The target is a glutaredoxin family protein from Xanthomonadales.

Target sequence: MSMRPWRVRPWSIALACVALAACARPAQVDEAALRATVGEQPVVLLSAAWCGYCARQREDFRRWGVAFDELDVESDPAGSRAYALLRGRGVPIVLVNEHRIHGYAPPRVRELLAESGLLPASASR

Starting minibinder sequence: QQLQYNYEIKREFRHKGQDYAVAFRKDDGKYYAAEGNFPANFPSLLADDFDTADEAEAFVRAQ

Co-folded model of the target and the binder:
Amino acid sequence: MSMRPWRVRPWSIALACVALAACARPAQVDEAALRATVGEQPVVLLSAAWCGYCARQREDFRRWGVAFDELDVESDPAGSRAYALLRGRGVPIVLVNEHRIHGYAPPRVRELLAESGLLPASASR
Amino acid sequence: QQLQYNYEIKREFRHKGQDYAVAFRKDDGKYYAAEGNFPANFPSLLADDFDTADEAEAFVRAQ
């Protein structure tokens, strides 16, 4: 029995990859390479200069008081590399730890931040 | 300059004074909602993938 409902709520894979890798992740993203590329900040915005929804996501993070790094997928080599590793399908892309949200979805991003303990209490209003 | 490389535009419409498109991505067979005026290489997406164009448009109109 994995973490209680790992498909819909906070989940964890078994601690030892030697044990129970039986939950087949179809994951083909190199998670170690991705983390090495984007750094240690848990919240990362992949963006582009012309992207209206990326600007809105940036404003949301600022309004919510959420710390984040931003990488431009066109002008920053790390941004381009992260986008390719994620098999990006457009911008914005938000990373929160190992989770990612493709496209602009403020309610989903906000919920994920809250579940991760990264949403300040003032933003809960 | 449409979404030729990654997306096919299936619908274009306005909602609350803003232009939108429903785009089909061949790689995953899913539909996406996008801003109207965007470059073809990196669409500016409103989130979520959808199984049908109707669902993608309905999502935008519920915004």

Every structure and outcome here is a computational prediction, and none has been measured in the lab.

If we introduce Y20M and F42Q, should we expect the binder to improve? Its Y20, on the second strand, only grazes target Y53, while its loop residue F42 nestles against target W50, V73, E74 and Y83.

Result: No, expect a decline. No reliable pose emerges, so contacts cannot tell us which substitution is responsible. The starting design remains the running best.

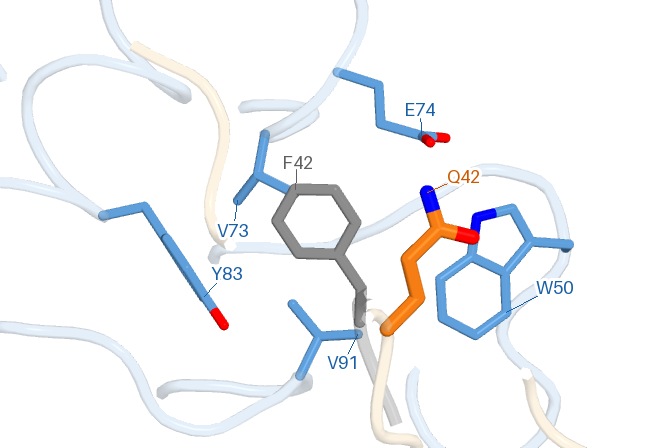
F42Q laid onto the earlier pose, with the old side chain gray, the new one orange, and target W50, V73, E74, Y83 and V91 blue. The close-ups each come from a single predicted structure, whose polar contacts are dashed; some don't hold up in repeat predictions, and the text doesn't count them.

Would L46V disrupt predicted binding? The binder's L46 sits in a loop and leans on target Y53 and Y104.

Result: Yes, binding is predicted to suffer. The variant has no dependable placement. Valine is shorter than leucine and may not reach both aromatic rings.

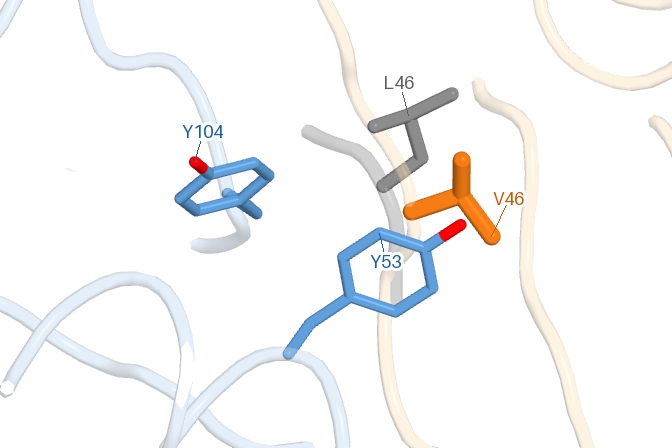
L46V beside target Y53 and Y104.

Do A34S and F42R together weaken or strengthen the binder's modelled grip? Its A34, on the third strand, makes no consistent contact, and F42 covers target W50, V73, E74 and Y83.

Result: They strengthen it in the prediction, and this variant becomes the running best. S34 brushes target Y53, while R42 keeps only target W50. Binder P43 replaces P39 against that tryptophan, and binder S44 gains a hydrogen bond to the backbone of target G52. The loop may be settling more comfortably, though neither substitution can be credited alone.

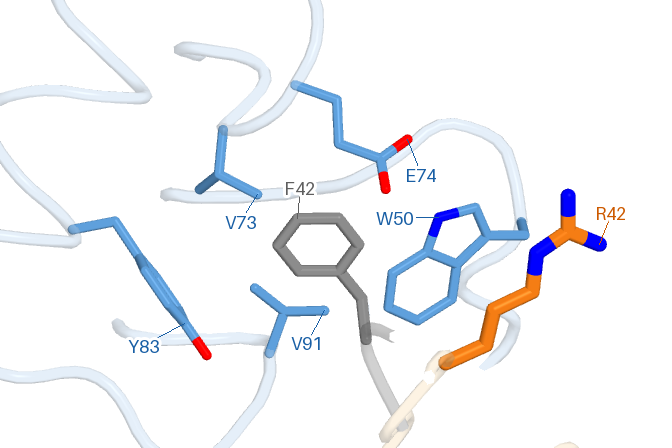
F42R with target W50, V73, E74, Y83 and V91.

Is the interaction likely to be reinforced by R42G? This removes the binder's loop side chain that now rests on target W50.

Result: Yes, it is predicted to be reinforced, and G42 is carried forward. The glycine only skims target W50, Y83, R89 and G90, but the pose shifts. Binder D27 and E35 gain salt bridges to target R89 and R56, respectively, while some contacts go, including binder Y32 against target R89. Glycine's small size and flexibility may permit the new fit.

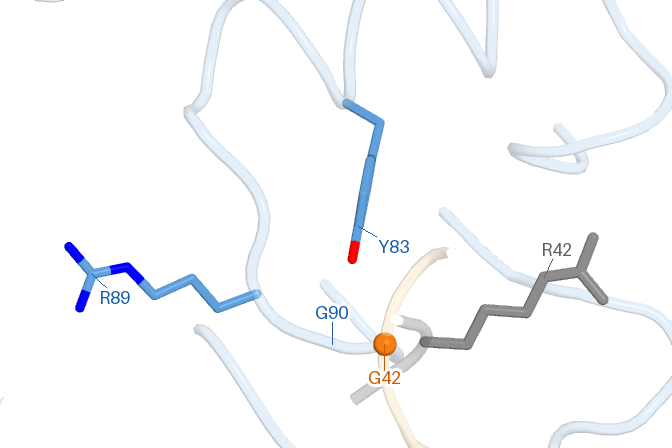
R42G near target Y83, R89 and G90, with the old binder laid onto the new pose.

Rank D27A plus L45V against the running best: which is predicted to bind more strongly? Both positions lie in binder loops. D27 forms a salt bridge with target R89, and L45 makes backbone-to-backbone hydrogen bonds with target V91 and Y104.

Result: The running best, by a wide predicted margin. The variant cannot be placed with confidence. Alanine cannot form the salt bridge, and valine branches next to the backbone, so either could contribute.

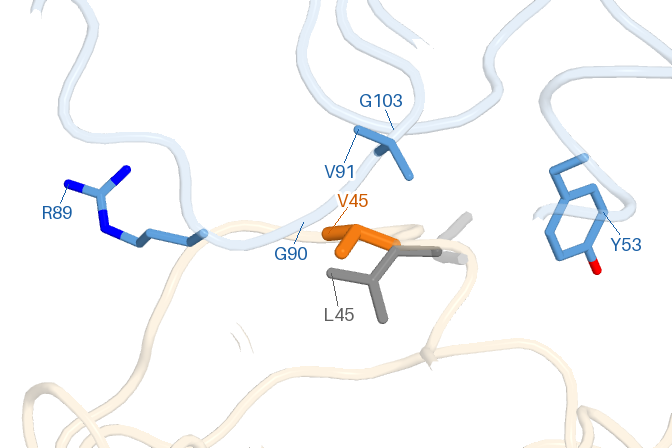
L45V among target Y53, R89, G90, V91 and G103.

Does L45S alone reduce the binder's predicted affinity? It puts a small polar side chain on the loop backbone that pairs with target V91 and Y104.

Result: Yes, computed affinity falls sharply, and no trustworthy pose remains. Serine could make the same backbone bonds, which suggests that leucine's side chain matters too, perhaps by shielding those bonds or holding the loop in shape.

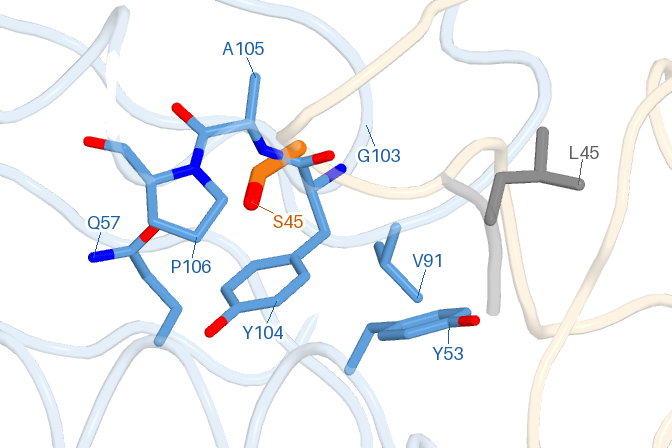
L45S laid onto the earlier pose, near target Y53, V91, G103 and Y104.

If we introduce R25D and L46P, should we expect an improvement? The binder's R25, on the second strand, lies against target R89 despite their shared positive charge. Its L46 touches target Y53 and Y104.

Result: No, expect a decline. D25 forms a salt bridge with target R89, as does binder D28, but binder D27 loses its own. P46 keeps target Y53 and loses Y104. Lost packing or proline's rigidity may outweigh the better charge match, though the two substitutions are not tested separately.

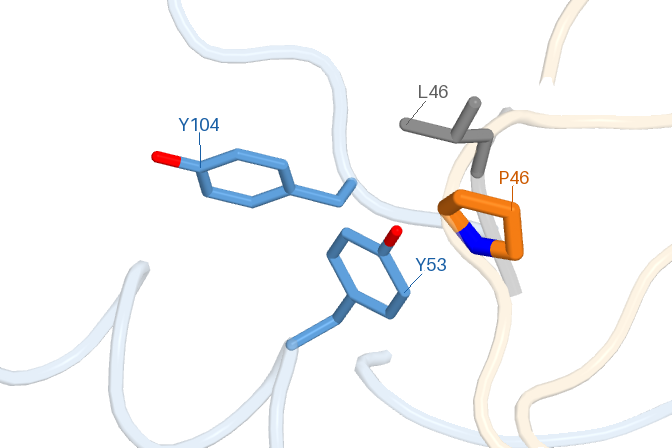
L46P beside target Y53 and Y104.

Would S44V disrupt predicted binding? The binder's loop residue S44 sits against target C51 and hydrogen-bonds to the backbone of target G52 and Y53, at the start of a helix.

Result: Yes, predicted binding is badly disrupted, with no settled pose. Exposed backbone amides at the start of a helix welcome a serine hydroxyl. Valine lacks that group and probably crowds the site as well.

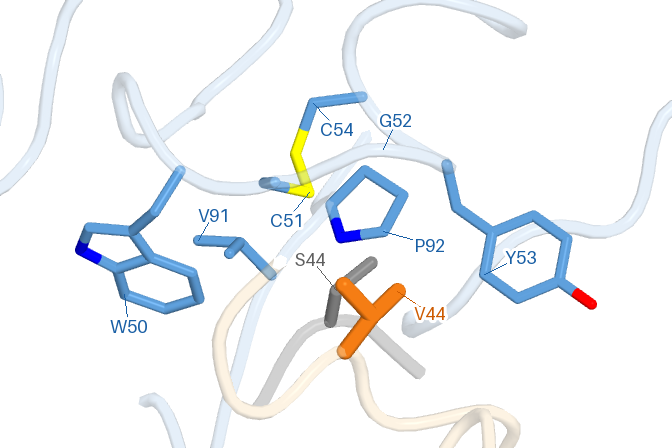
S44V with target W50, C51, G52, Y53 and C54.

Do S44F and L45A weaken or strengthen the modelled grip? In the binder's loop, S44 meets target C51, G52 and Y53, and L45 pairs with the backbone of target V91 and Y104.

Result: They weaken it greatly in the prediction. The binder's placement is uncertain, but a bulky ring at 44 and a trimmed side chain at 45 could each be harmful, judging by the single substitutions there.

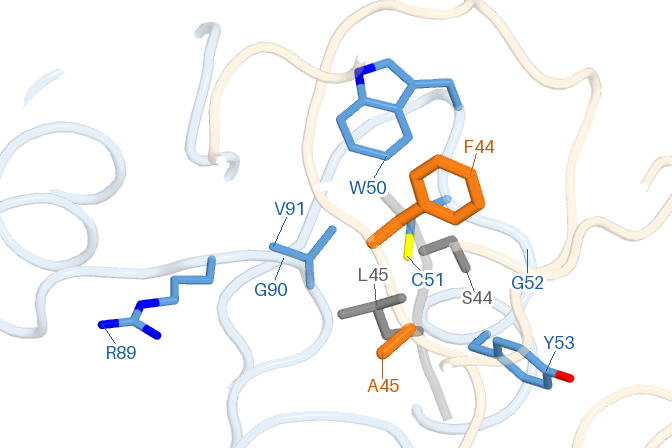
S44F and L45A laid onto the earlier pose, near target C51, G52, Y53, G90 and V91.

Is the interaction likely to be reinforced by Y20F and N41L? The binder's Y20 now hydrogen-bonds to target R56. Its loop residue N41 hydrogen-bonds to target E74 and, through its backbone, to target Y83.

Result: No, it is predicted to be severely undermined. There is no reliable structure to inspect. Both substitutions remove hydrogen-bonding groups, a plausible cost that cannot be assigned to just one.

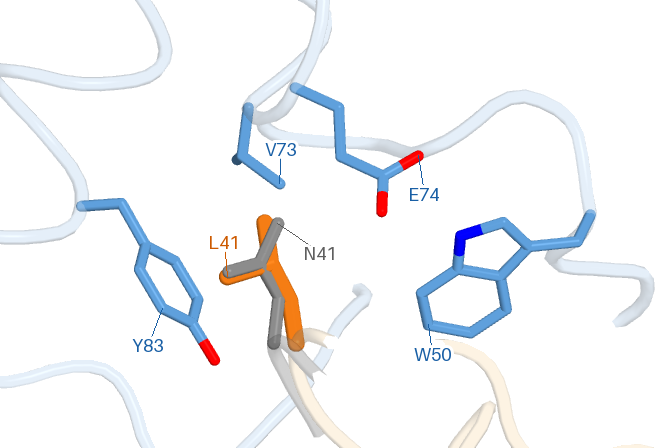
N41L with target W50, V73, E74 and Y83.

Rank P43N against the running best: which should bind more strongly? The binder's loop residue P43 shares a backbone hydrogen bond with target V91.

Result: The running best is predicted to bind far more strongly, and the variant finds no convincing pose. Proline's ring probably holds the backbone ready for pairing, which the more flexible asparagine may fail to do.

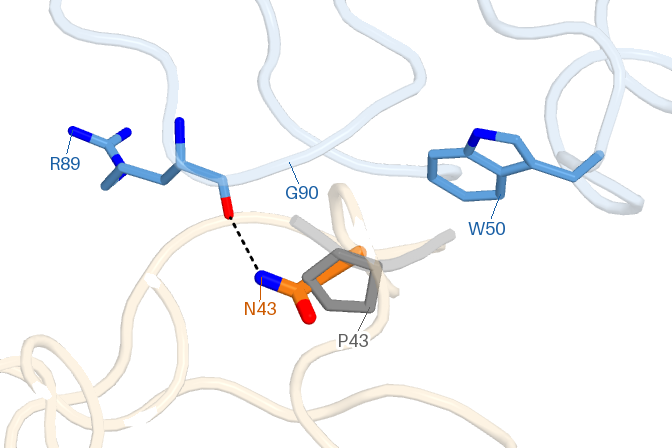
P43N near target W50, R89 and G90.

Does S44E reduce predicted affinity? It replaces the binder serine tucked against target C51 and bonded to the backbone of target G52 and Y53.

Result: Yes, computed affinity drops steeply, leaving the pose unresolved. Polarity alone seems insufficient here. Glutamate can accept hydrogen bonds, but it is probably too long for the space and costly to bury.

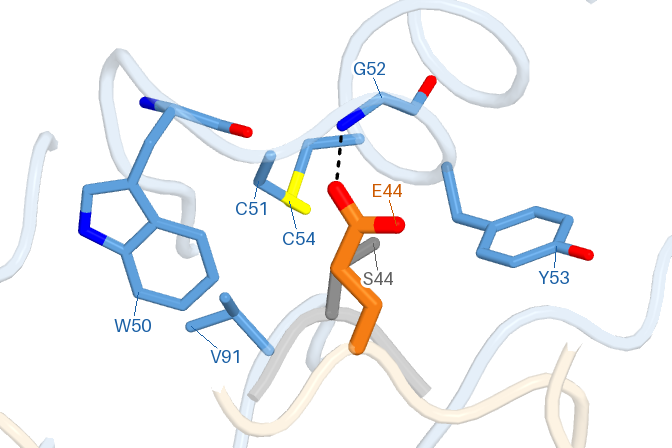
S44E with target W50, C51, G52, Y53 and C54.

If we introduce N41R and D49E, should we expect the binder to improve? Both are loop positions. N41 hydrogen-bonds to target E74 and Y83, while D49 has no lasting contact with the target.

Result: Yes, a large improvement is expected, and both substitutions join the running best. R41 only grazes target W50 and G52, and E49 only grazes target R89, so their own contacts explain little. The pose shifts, bringing binder L3 onto target W50 and binder Y32 back onto target R89. Binder E35 gains a hydrogen bond to the backbone of target G52, while binder D27 loses its salt bridge. The benefit may come from this overall reseating.

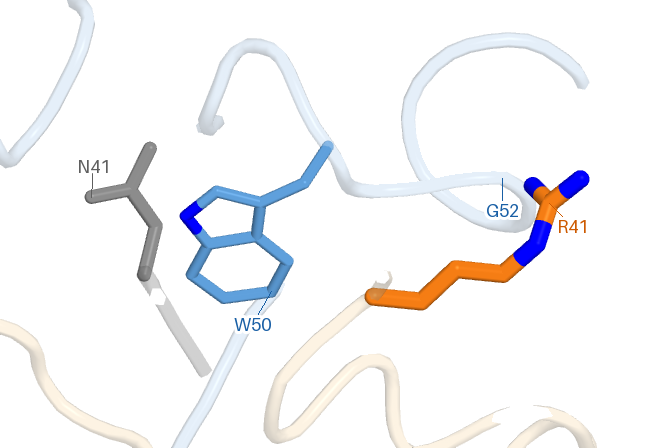
N41R near target W50 and G52, with the old binder laid onto the new pose.

Would E35I with L45Y disrupt predicted binding? The binder's E35, on the third strand, bonds to the backbone of target G52 and rests on target Y53. Its L45 lies against target G90 and pairs with target V91 and Y104.

Result: Yes, modelled binding is heavily disrupted, and no clear pose emerges. Isoleucine cannot supply glutamate's hydrogen bond, and tyrosine may be too large for leucine's place. Either or both could be at fault.

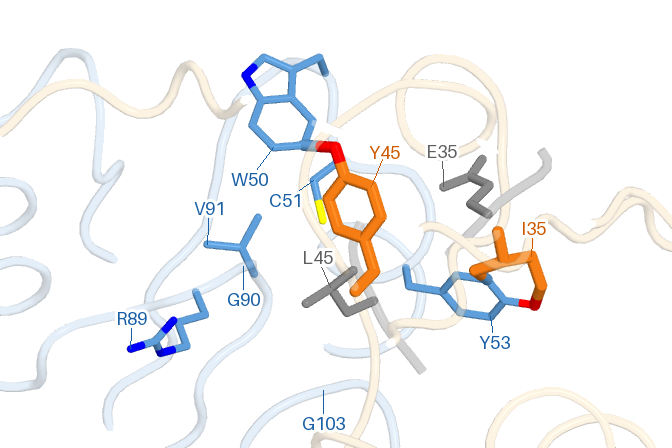
E35I and L45Y among target W50, C51, Y53, G90 and V91.

Does D48T weaken or strengthen the modelled grip? The binder's loop residue D48 forms a salt bridge with target R89 and touches target H102.

Result: It weakens the predicted grip greatly. T48 makes no stable contact, and binder Y32 also slips off target R89. The negative charge probably helps hold that arginine where the binder can pack around it.

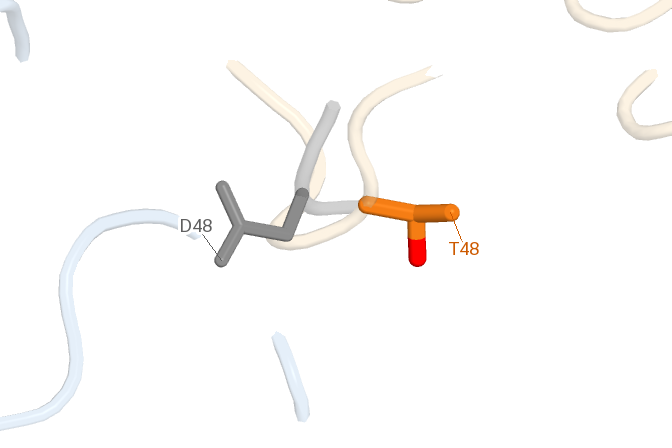
D48T with the old binder laid onto the new pose and no target residue close enough to draw.

Is the interaction likely to be reinforced by R25A and G42Y? The binder's R25 lies against target R89, and its G42 just brushes target W50.

Result: No, it is predicted to be greatly undermined. Y42 packs against target W50, V73, E74 and Y83 and hydrogen-bonds to the backbone of V73, while A25 hardly reaches target R89. The pose shifts, binder L3 leaves target W50 and Y83, and binder E35 loses its bond to target G52. The ring may displace a better arrangement, although R25A could also be responsible.

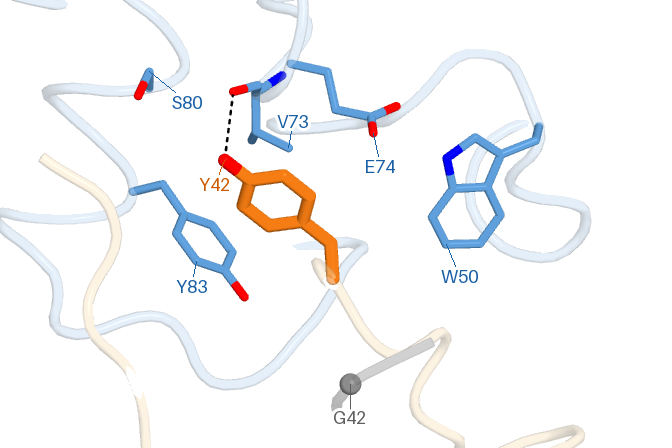
G42Y near target W50, V73, E74, S80 and Y83, with the old binder laid onto the new pose.

Rank P43F plus S44V against the running best: which should bind more strongly? The binder's P43 touches target W50 and G90 and pairs with target V91. Its S44 touches target C51 and bonds to the backbone of target Y53.

Result: The running best is predicted to be far stronger. The variant has no dependable pose. S44V is already damaging alone in an earlier background, so the effect of losing the proline cannot be separated out.

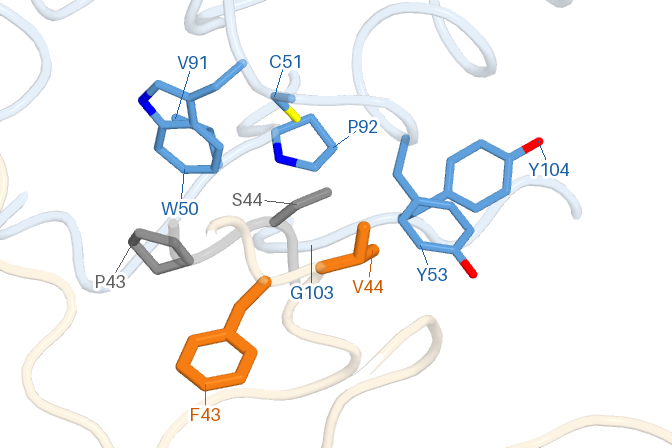
P43F and S44V among target W50, C51, Y53, V91 and P92.

The best design overall carries A34S, N41R, F42G and D49E. It is predicted to bind far better than the start, and its interface is modelled with confidence.

Final sequence: QQLQYNYEIKREFRHKGQDYAVAFRKDDGKYYASEGNFPARGPSLLADEFDTADEAEAFVRAQ

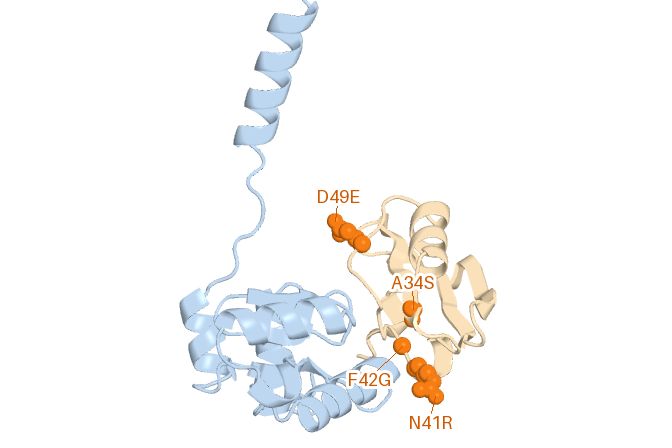
The final complex, with the target pale blue, the binder pale orange and side chains that differ from the start as orange spheres.

What does this target want from a binder? The predictions favor a loop at binder positions 43 to 46 that pairs its backbone with target V91 and Y104. They prefer a rigid proline at 43, a small hydrogen-bonding serine at 44 beside target C51, and hydrophobic leucines at 45 and 46, against target G90 and Y53. Every variant that alters this stretch fares worse.

Around that loop, the predictions favor an acidic side chain at binder position 48 to meet target R89, and glycine at 42. The best model also has binder R25 and Y32 against target R89, binder L3 on target W50 and Y83, and binder E35 bonded to target G52, though none of these is tested alone. Binder R41 and E49 are supported only as a pair, and S34 only alongside another substitution.

The predictions argue against enlarging binder S44, shortening either loop leucine or removing the charge at 48. They also suggest caution with an aromatic ring at 42, which touches more of the target than glycine does but appears only in designs that rank below the best.